# Side-chain substitutions in a minibinder against a plasmid maintenance system killer protein

The target is the plasmid maintenance system killer protein from endosymbiont GvMRE of Glomus versiforme.

Target sequence: MTAKKLFKDKDTEKVWNRIFVKKWSPSLQKKAWEEMTTLFAFAANLNQLKTIFGTDLEKLKGRRQGQHSIRVNDQFRLCFIWETGKVYQVELVDYHKERK

Starting minibinder sequence: GEEEEDLSEEELERLFLSSDSDFFRFLLRIFKIWASAYREAVRKDGKKDSERKELYSAAQEAYELLKRIGDEEDNKKADKMFSDFKDEVEKLQ

This is the structural model for those sequences.
């Protein structure tokens, strides 16, 4: 358990810390930050996350089985692992590239 | 690409860092959802203490988040709202 990190990559971590990432649009990063802020605040209870995010929250399948995602926009999602009230491996993902 | 080079780094950064009240209003709605659910649970008189405690905790978490993102004026509104909610809860107990 101690090996798990909150962020999967440095770019997502930069967005969380309000450090601009040039490859992503400002609006995407602002929305991702807002959703991460909400996710972390309510992470202890998955049912509360489902109430907040509704259909934007989804349990993933395939190569991301065991993860959840929250839709940021039509193209991007925040993917993460939820275990026992904690969130790990948060990643802002271009879901169009994931789906080919 | 070329479109990104039309904006300076400062302009891109300013757009990213700009606050808007939509997120604050979203969190207000989240608070109201759980405050309303809490009041309804108390009104029904048959809800379990653990269920009420979870709803109260959710409302409190939303309030604490509002305080972290809001400016001074927003925080005064959030403080009054949460204080009114706490007073109401104590009267219902």
């Amino acid at each position: 358990m101690t090996a798990k990190k909150l962020f999967k990559d440095k770019d997502t971590e930069k967005v969380w810390n309000r450090i601009f990432v040039k490859k992503w649009s400002p609006s995407l990063q602002k929305k991702a930050w807002e959703e991460m802020t909400t996710l972390f605040a309510f992470a202890a209870n998955l049912n509360q996350l489902k109430t907040i995010f509704g259909t934007d929250l989804e349990k993933l399948k395939g190569r991301r089985q065991g993860q959840h995602s929250i839709r940021v926009n039509d193209q991007f999602r925040l993917c993460f692992i939820w275990e026992t009230g904690k969130v790990y491996q948060v990643e802002l993902v271009d879901y169009h590239k994931e789906r080919k | 690409g070329e479109e990104e080079e039309d904006l300076s780094e400062e302009e891109l950064e300013r757009l990213f860092l700009s606050s808007d009240s939509d997120f604050f209003r979203f969190l207000l709605r989240i608070f109201k959802i759980w405050a309303s659910a809490y009041r309804e649970a108390v009104r029904k008189d048959g809800k379990k203490d653990s269920e009420r405690k979870e709803l109260y905790s959710a409302a409190q978490e939303a309030y604490e988040l509002l305080k972290r993102i809001g400016d001074e004026e927003d925080n005064k509104k959030a403080d009054k709202m949460f204080s009114d909610f706490k007073d109401e809860v104590e009267k219902l107990q």

The site has two main parts. The binder's first helix lies against the target's Arg18, Phe20 and Pro26, while its second and third helices cover a largely nonpolar surface that includes the target's Trp33, Ala41, Phe42 and Ile52.

All structures and binding effects described here are computed, not measured. Each variant is compared with its parent, the best design up to that point.

## 1. F23L + A62S

In the binder's second helix, Phe23 rests on the target's Trp33, Glu34 and Thr37. Ala62, in the third, grazes the target's Phe42. Predicted binding is much weaker, and the variant has no reliable pose. Losing an aromatic face or adding a hydroxyl near a nonpolar ring could each be responsible.

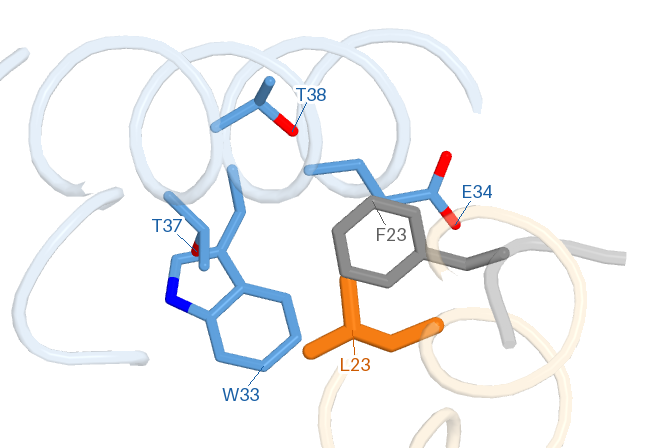
F23L beside the target's Trp33, Glu34 and Thr37, with the old side chain gray, the new one orange and target residues blue. These views use one predicted model apiece and draw its polar contacts as dashes; only those that persist from model to model count as bonds in the text.

## 2. A58G

Ala58, in the binder's third helix, lightly touches the target's Phe42 and Gln48. The glycine variant is predicted to bind worse, and its placement is uncertain. Glycine removes the methyl group and makes the backbone more flexible, which may loosen the helix.

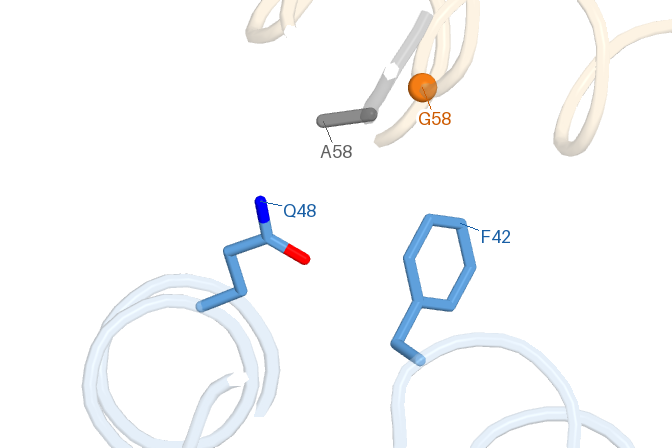
A58G near the target's Phe42 and Gln48.

## 3. S18Y

The binder's loop residue Ser18 hydrogen-bonds to the target's Lys30 through both backbone and side chain. With tyrosine, predicted affinity falls and no dependable pose emerges. Tyrosine keeps a hydroxyl but holds it much farther out, probably too far to preserve serine's bonding geometry.

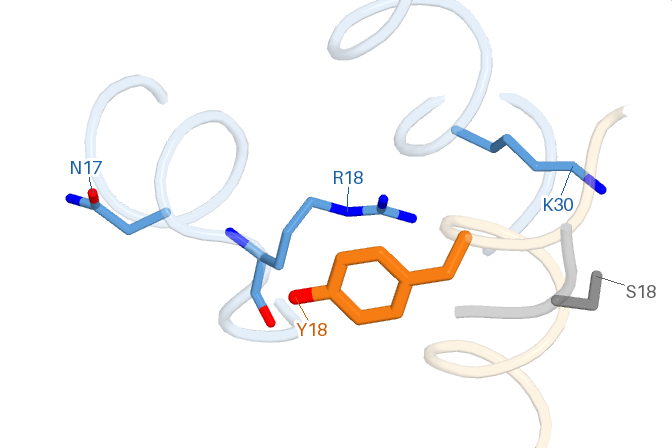
S18Y overlaid on the parent's pose, with the target's Asn17, Arg18 and Lys30.

## 4. F26V + A58R

Phe26, in the binder's second helix, contacts the target's Ile52, while Ala58 sits close to the target's Phe42 and Gln48. Together the substitutions are predicted to weaken binding greatly, leaving the pose unresolved. A long, charged arginine may fit poorly in alanine's place, but its effect cannot be separated from valine's.

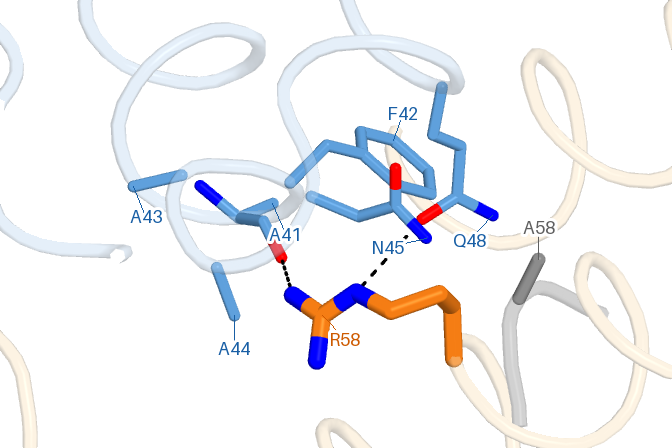
A58R among the target's Ala41, Phe42, Asn45 and Gln48.

## 5. E13K + A62L

Glu13, in the binder's first helix, lies against the target's Phe20, and Ala62 just reaches the target's Phe42. This variant is far inferior by the score and lacks a trustworthy pose. Lysine brings positive charge near the target's Arg18, and leucine may crowd Phe42; either could contribute.

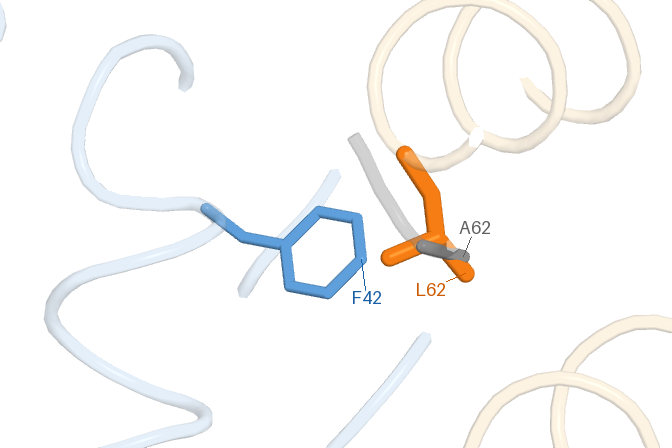
A62L next to the target's Phe42.

## 6. L65D

Leu65, in the binder's third helix, covers the target's Ala41. Predicted affinity falls sharply with aspartate, and the binder cannot be placed with confidence. The likely cost is burying a carboxylate against a methyl group, which offers nothing to replace the water it sheds.

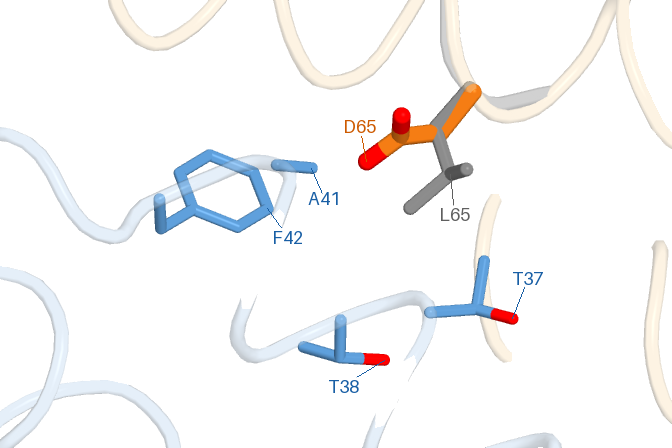
L65D overlaid on the parent's pose, with the target's Thr37, Thr38, Ala41 and Phe42.

## 7. L15R + F23H

The binder's Leu15, in the first helix, touches the target's Pro26, and its Phe23 meets the target's Trp33, Glu34 and Thr37. Predicted binding is weaker, with no well-defined pose. Both substitutions make a hydrophobic contact more polar, which plausibly hurts even though histidine retains a flat ring.

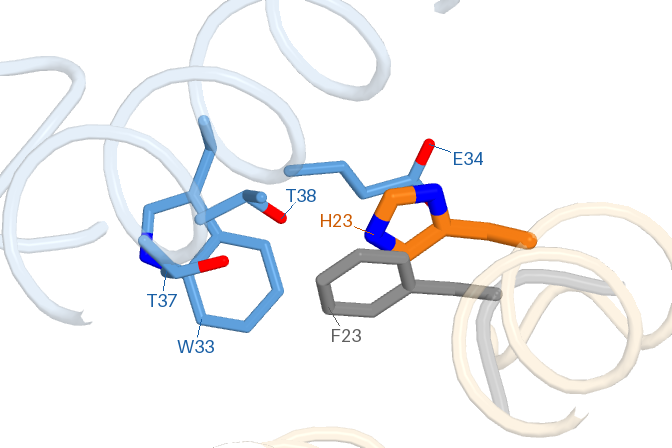
F23H facing the target's Trp33, Glu34 and Thr37.

## 8. F23L

Leucine now replaces the binder's Phe23 on its own, opposite the target's Trp33, Glu34 and Thr37. The variant is predicted to bind much worse and again has no reliable pose. This substitution could therefore account for the loss in variant 1. Hydrophobicity alone seems insufficient here, and the patch probably suits a broad, flat ring.

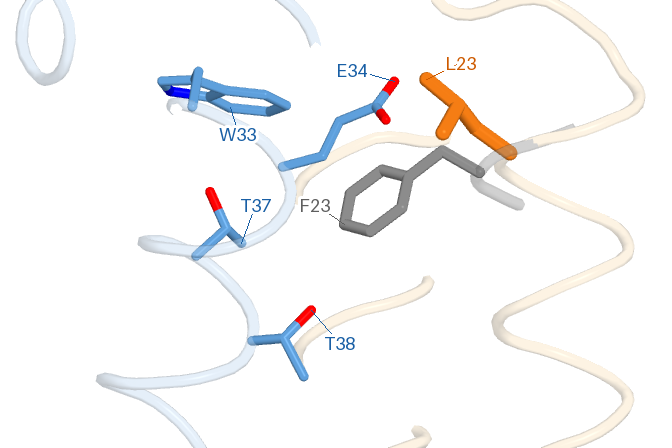
F23L overlaid on the parent's pose, with the target's Trp33, Glu34 and Thr37.

## 9. F16D

Phe16, in the binder's first helix, nestles among the target's Val15, Arg18, Phe20, Pro26, Gln29 and Lys30, with a backbone hydrogen bond to Arg18. Aspartate is predicted to weaken binding severely, and the pose becomes uncertain. Despite the basic residues nearby, this pocket appears to need nonpolar bulk more than a complementary charge.

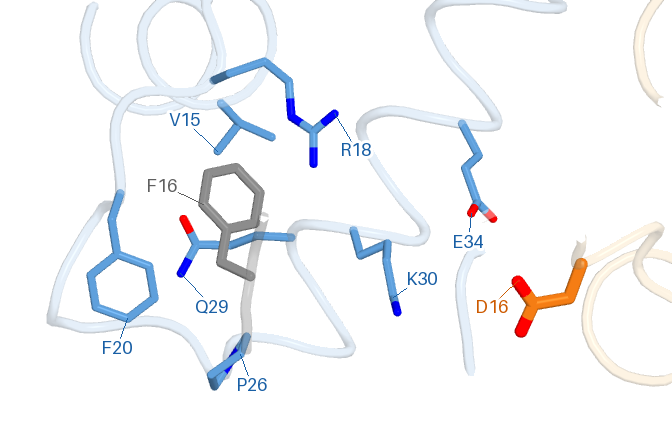
F16D overlaid on the parent's pose, with the target's Val15, Arg18, Phe20, Pro26, Gln29 and Lys30.

## 10. E13P

Proline takes the place of the binder's Glu13, which leans on the target's Phe20. The variant is inferior by the score and yields no convincing pose. Proline lacks an amide hydrogen and may distort the helix that presents the binder's Phe16.

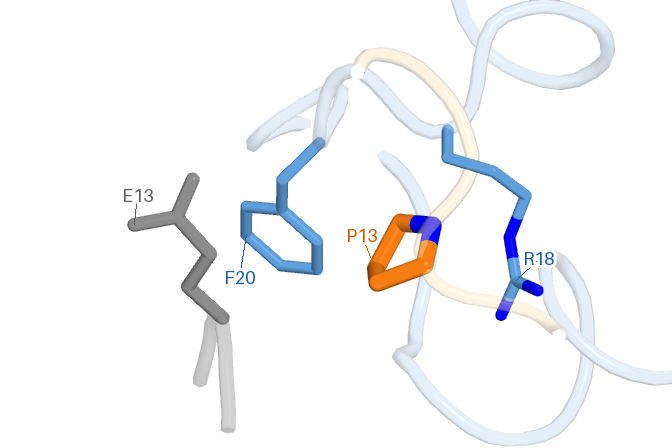
E13P overlaid on the parent's pose, with the target's Arg18 and Phe20.

## 11. E13I

The same binder glutamate, beside the target's Phe20, becomes isoleucine. Predicted affinity falls, and the placement is again unreliable. An aromatic neighbor does not guarantee that a hydrophobic residue will help. Glutamate's charge or flexible chain may matter, since both proline and isoleucine give them up.

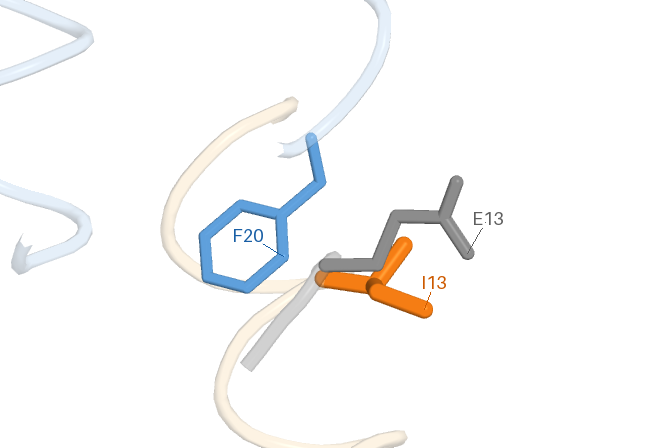
E13I beside the target's Phe20.

## 12. E61T

Glu61, in the binder's third helix, lies against the target's Phe42. Threonine is predicted to strengthen binding, and this variant becomes the parent. Thr61 keeps the Phe42 contact and adds one to the target's Ala41. A compact, uncharged side chain with a methyl group probably suits this nonpolar patch better than a carboxylate does.

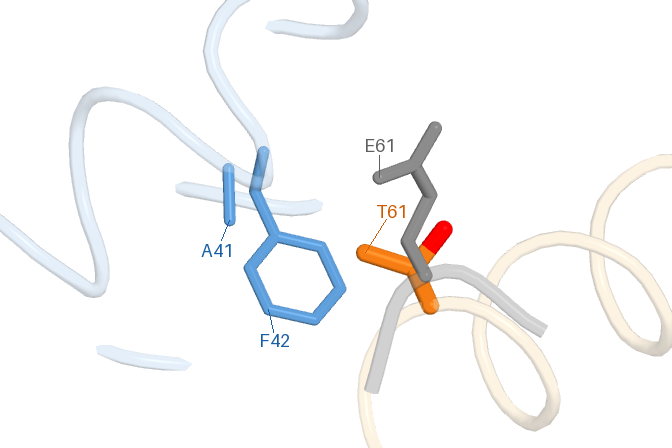
E61T with the target's Ala41 and Phe42.

## 13. F26V

On the parent carrying Thr61, valine replaces the binder's Phe26, which touches the target's Ile52. Predicted binding is far weaker. Val26 makes no persistent target contact, and the binder's Phe16 loses the target's Val15. Contacts gained from the binder's Ile30 and Ile69 to the target's Phe42 and Trp33, respectively, do not compensate. Valine branches next to the backbone and may sit poorly in this helix, besides leaving a gap.

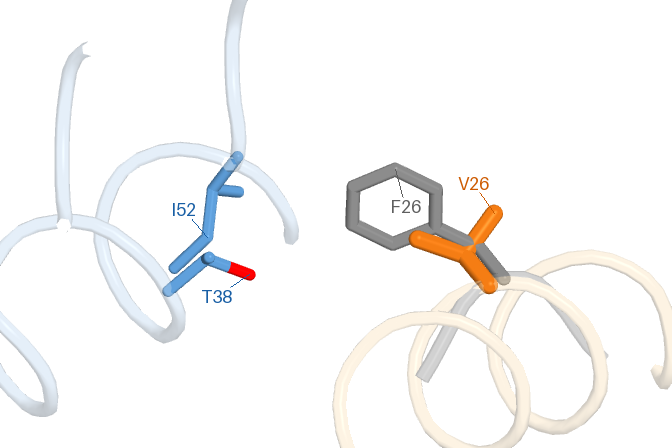
F26V near the target's Thr38 and Ile52.

## 14. A58Y

In the current parent, the binder's Ala58 contacts the target's Gln48. With tyrosine, predicted affinity falls steeply. Tyr58 reaches both Gln48 and Phe42 on the target, but the binder's Trp34 loses its hold on Phe42. The new ring seems to compete with an existing contact for the same surface.

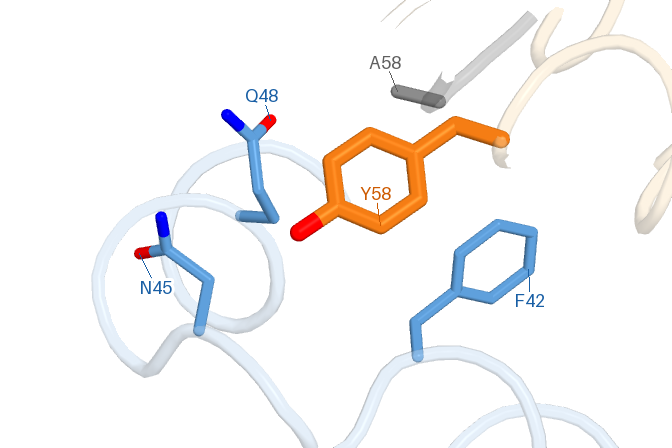
A58Y among the target's Phe42, Asn45 and Gln48.

## 15. W34Y + A62W

Trp34, in the binder's second helix, spans the target's Phe42, Gln48, Thr51 and Ile52, while Ala62 skims Phe42. The variant is predicted to bind much worse, and no credible pose is found. Tryptophan may be too large for position 62, or tyrosine's hydroxyl may be poorly accommodated at 34.

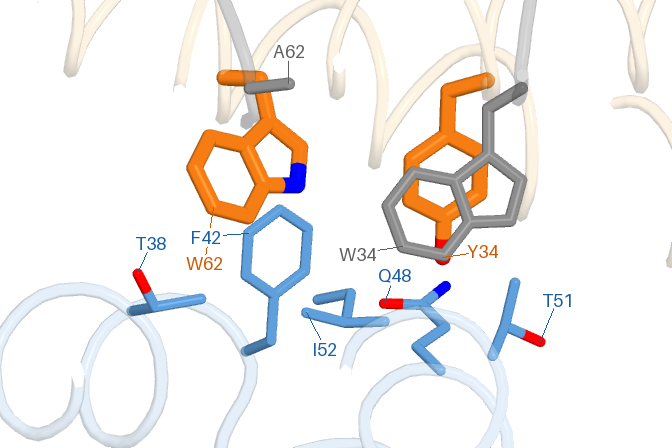
W34Y + A62W overlaid on the parent's pose, with the target's Phe42, Gln48, Thr51 and Ile52.

## 16. A58V

Valine modestly enlarges the binder's Ala58, next to the target's Gln48. Predicted binding is weaker. Val58 touches the target's Gln48 and Phe42, and the binder's second and third helices gain further packing on the target's Phe42 and Thr38. However, the binder's Glu9 loses its salt bridge to the target's Lys22, and its Glu13 leaves the target's Phe20. The extra bulk may shift the binder, tightening one end of the interface at the other's expense.

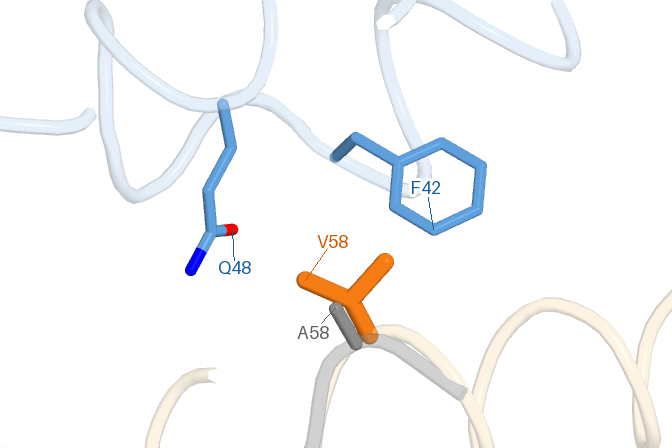
A58V near the target's Phe42 and Gln48.

## 17. F26A + W34F

Both substitutions lie in the binder's second helix, where Phe26 meets the target's Ile52 and Trp34 covers the target's Phe42, Gln48, Thr51 and Ile52. Predicted affinity rises greatly, and both are kept. Phe34 retains all of tryptophan's partners, while Ala26 has no lasting target contact. The binder's Ile30 gains packing on the target's Phe42, and its Glu9 loses packing on the target's Lys22.

These contacts do not explain the gain, since variant 13 also lost the contact at 26 and gained the one at 30. A smaller ring at 34 may seat more closely, and alanine favors a helix more than valine does, but neither substitution is tested alone.

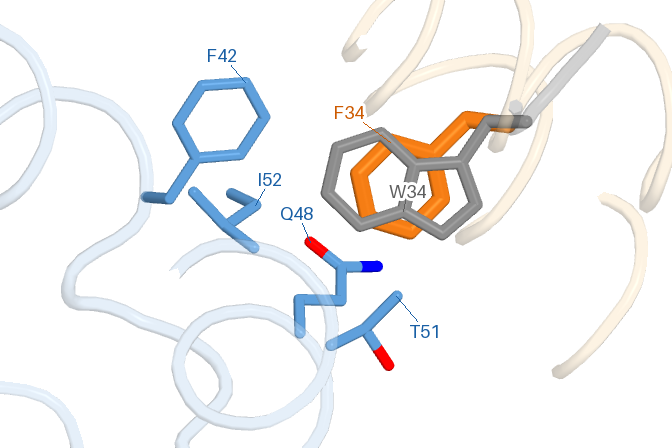
W34F against the target's Phe42, Gln48, Thr51 and Ile52.

## The final design

Variant 17, carrying F26A + W34F + E61T, is the best overall. It is predicted to bind much better than the starting design, and its interface is modelled with confidence.

Final sequence: GEEEEDLSEEELERLFLSSDSDFFRALLRIFKIFASAYREAVRKDGKKDSERKELYSAAQTAYELLKRIGDEEDNKKADKMFSDFKDEVEKLQ

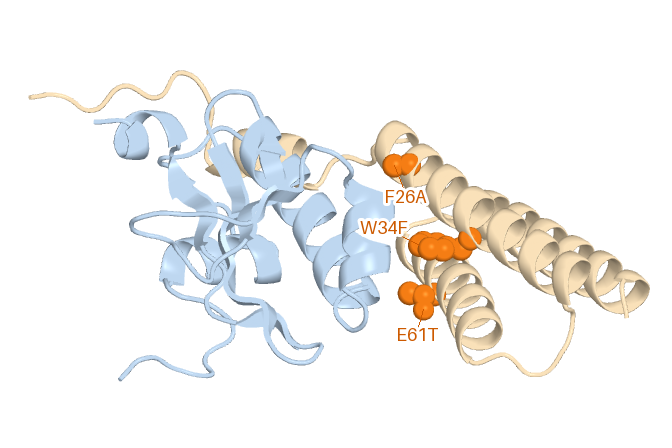
The final complex, with the target pale blue, the binder pale orange and side chains that differ from the start as orange spheres.

## What the target wants from a binder

The predictions favor aromatic anchors: the binder's Phe16 in the pocket by the target's Phe20 and Pro26, and its Phe23 against the target's Trp33. Between them, the binder's small, polar Ser18 bonds to the target's Lys30. In the first helix, glutamate at 13 fares better than proline or isoleucine.

Around the target's Ala41, Phe42 and Ile52, the predictions favor uncharged side chains of well-matched size. The binder supplies Ile30, Thr61 and Leu65, along with Phe34 paired with Ala26. At the edge, its Glu54 hydrogen-bonds to the target's Asn45 and Gln48, an untested contribution. Alanine is preferred at binder position 58, and no variant that replaces Ala62 improves on its parent, although all carry a second substitution.

The changes to avoid in the binder are acidic residues at 16, 61 and 65, leucine at 23, tyrosine at 18, valine at 26, and glycine or added bulk at 58. Around the target's Phe42, extra contacts can accompany weaker predicted binding, so each must be weighed against what it displaces.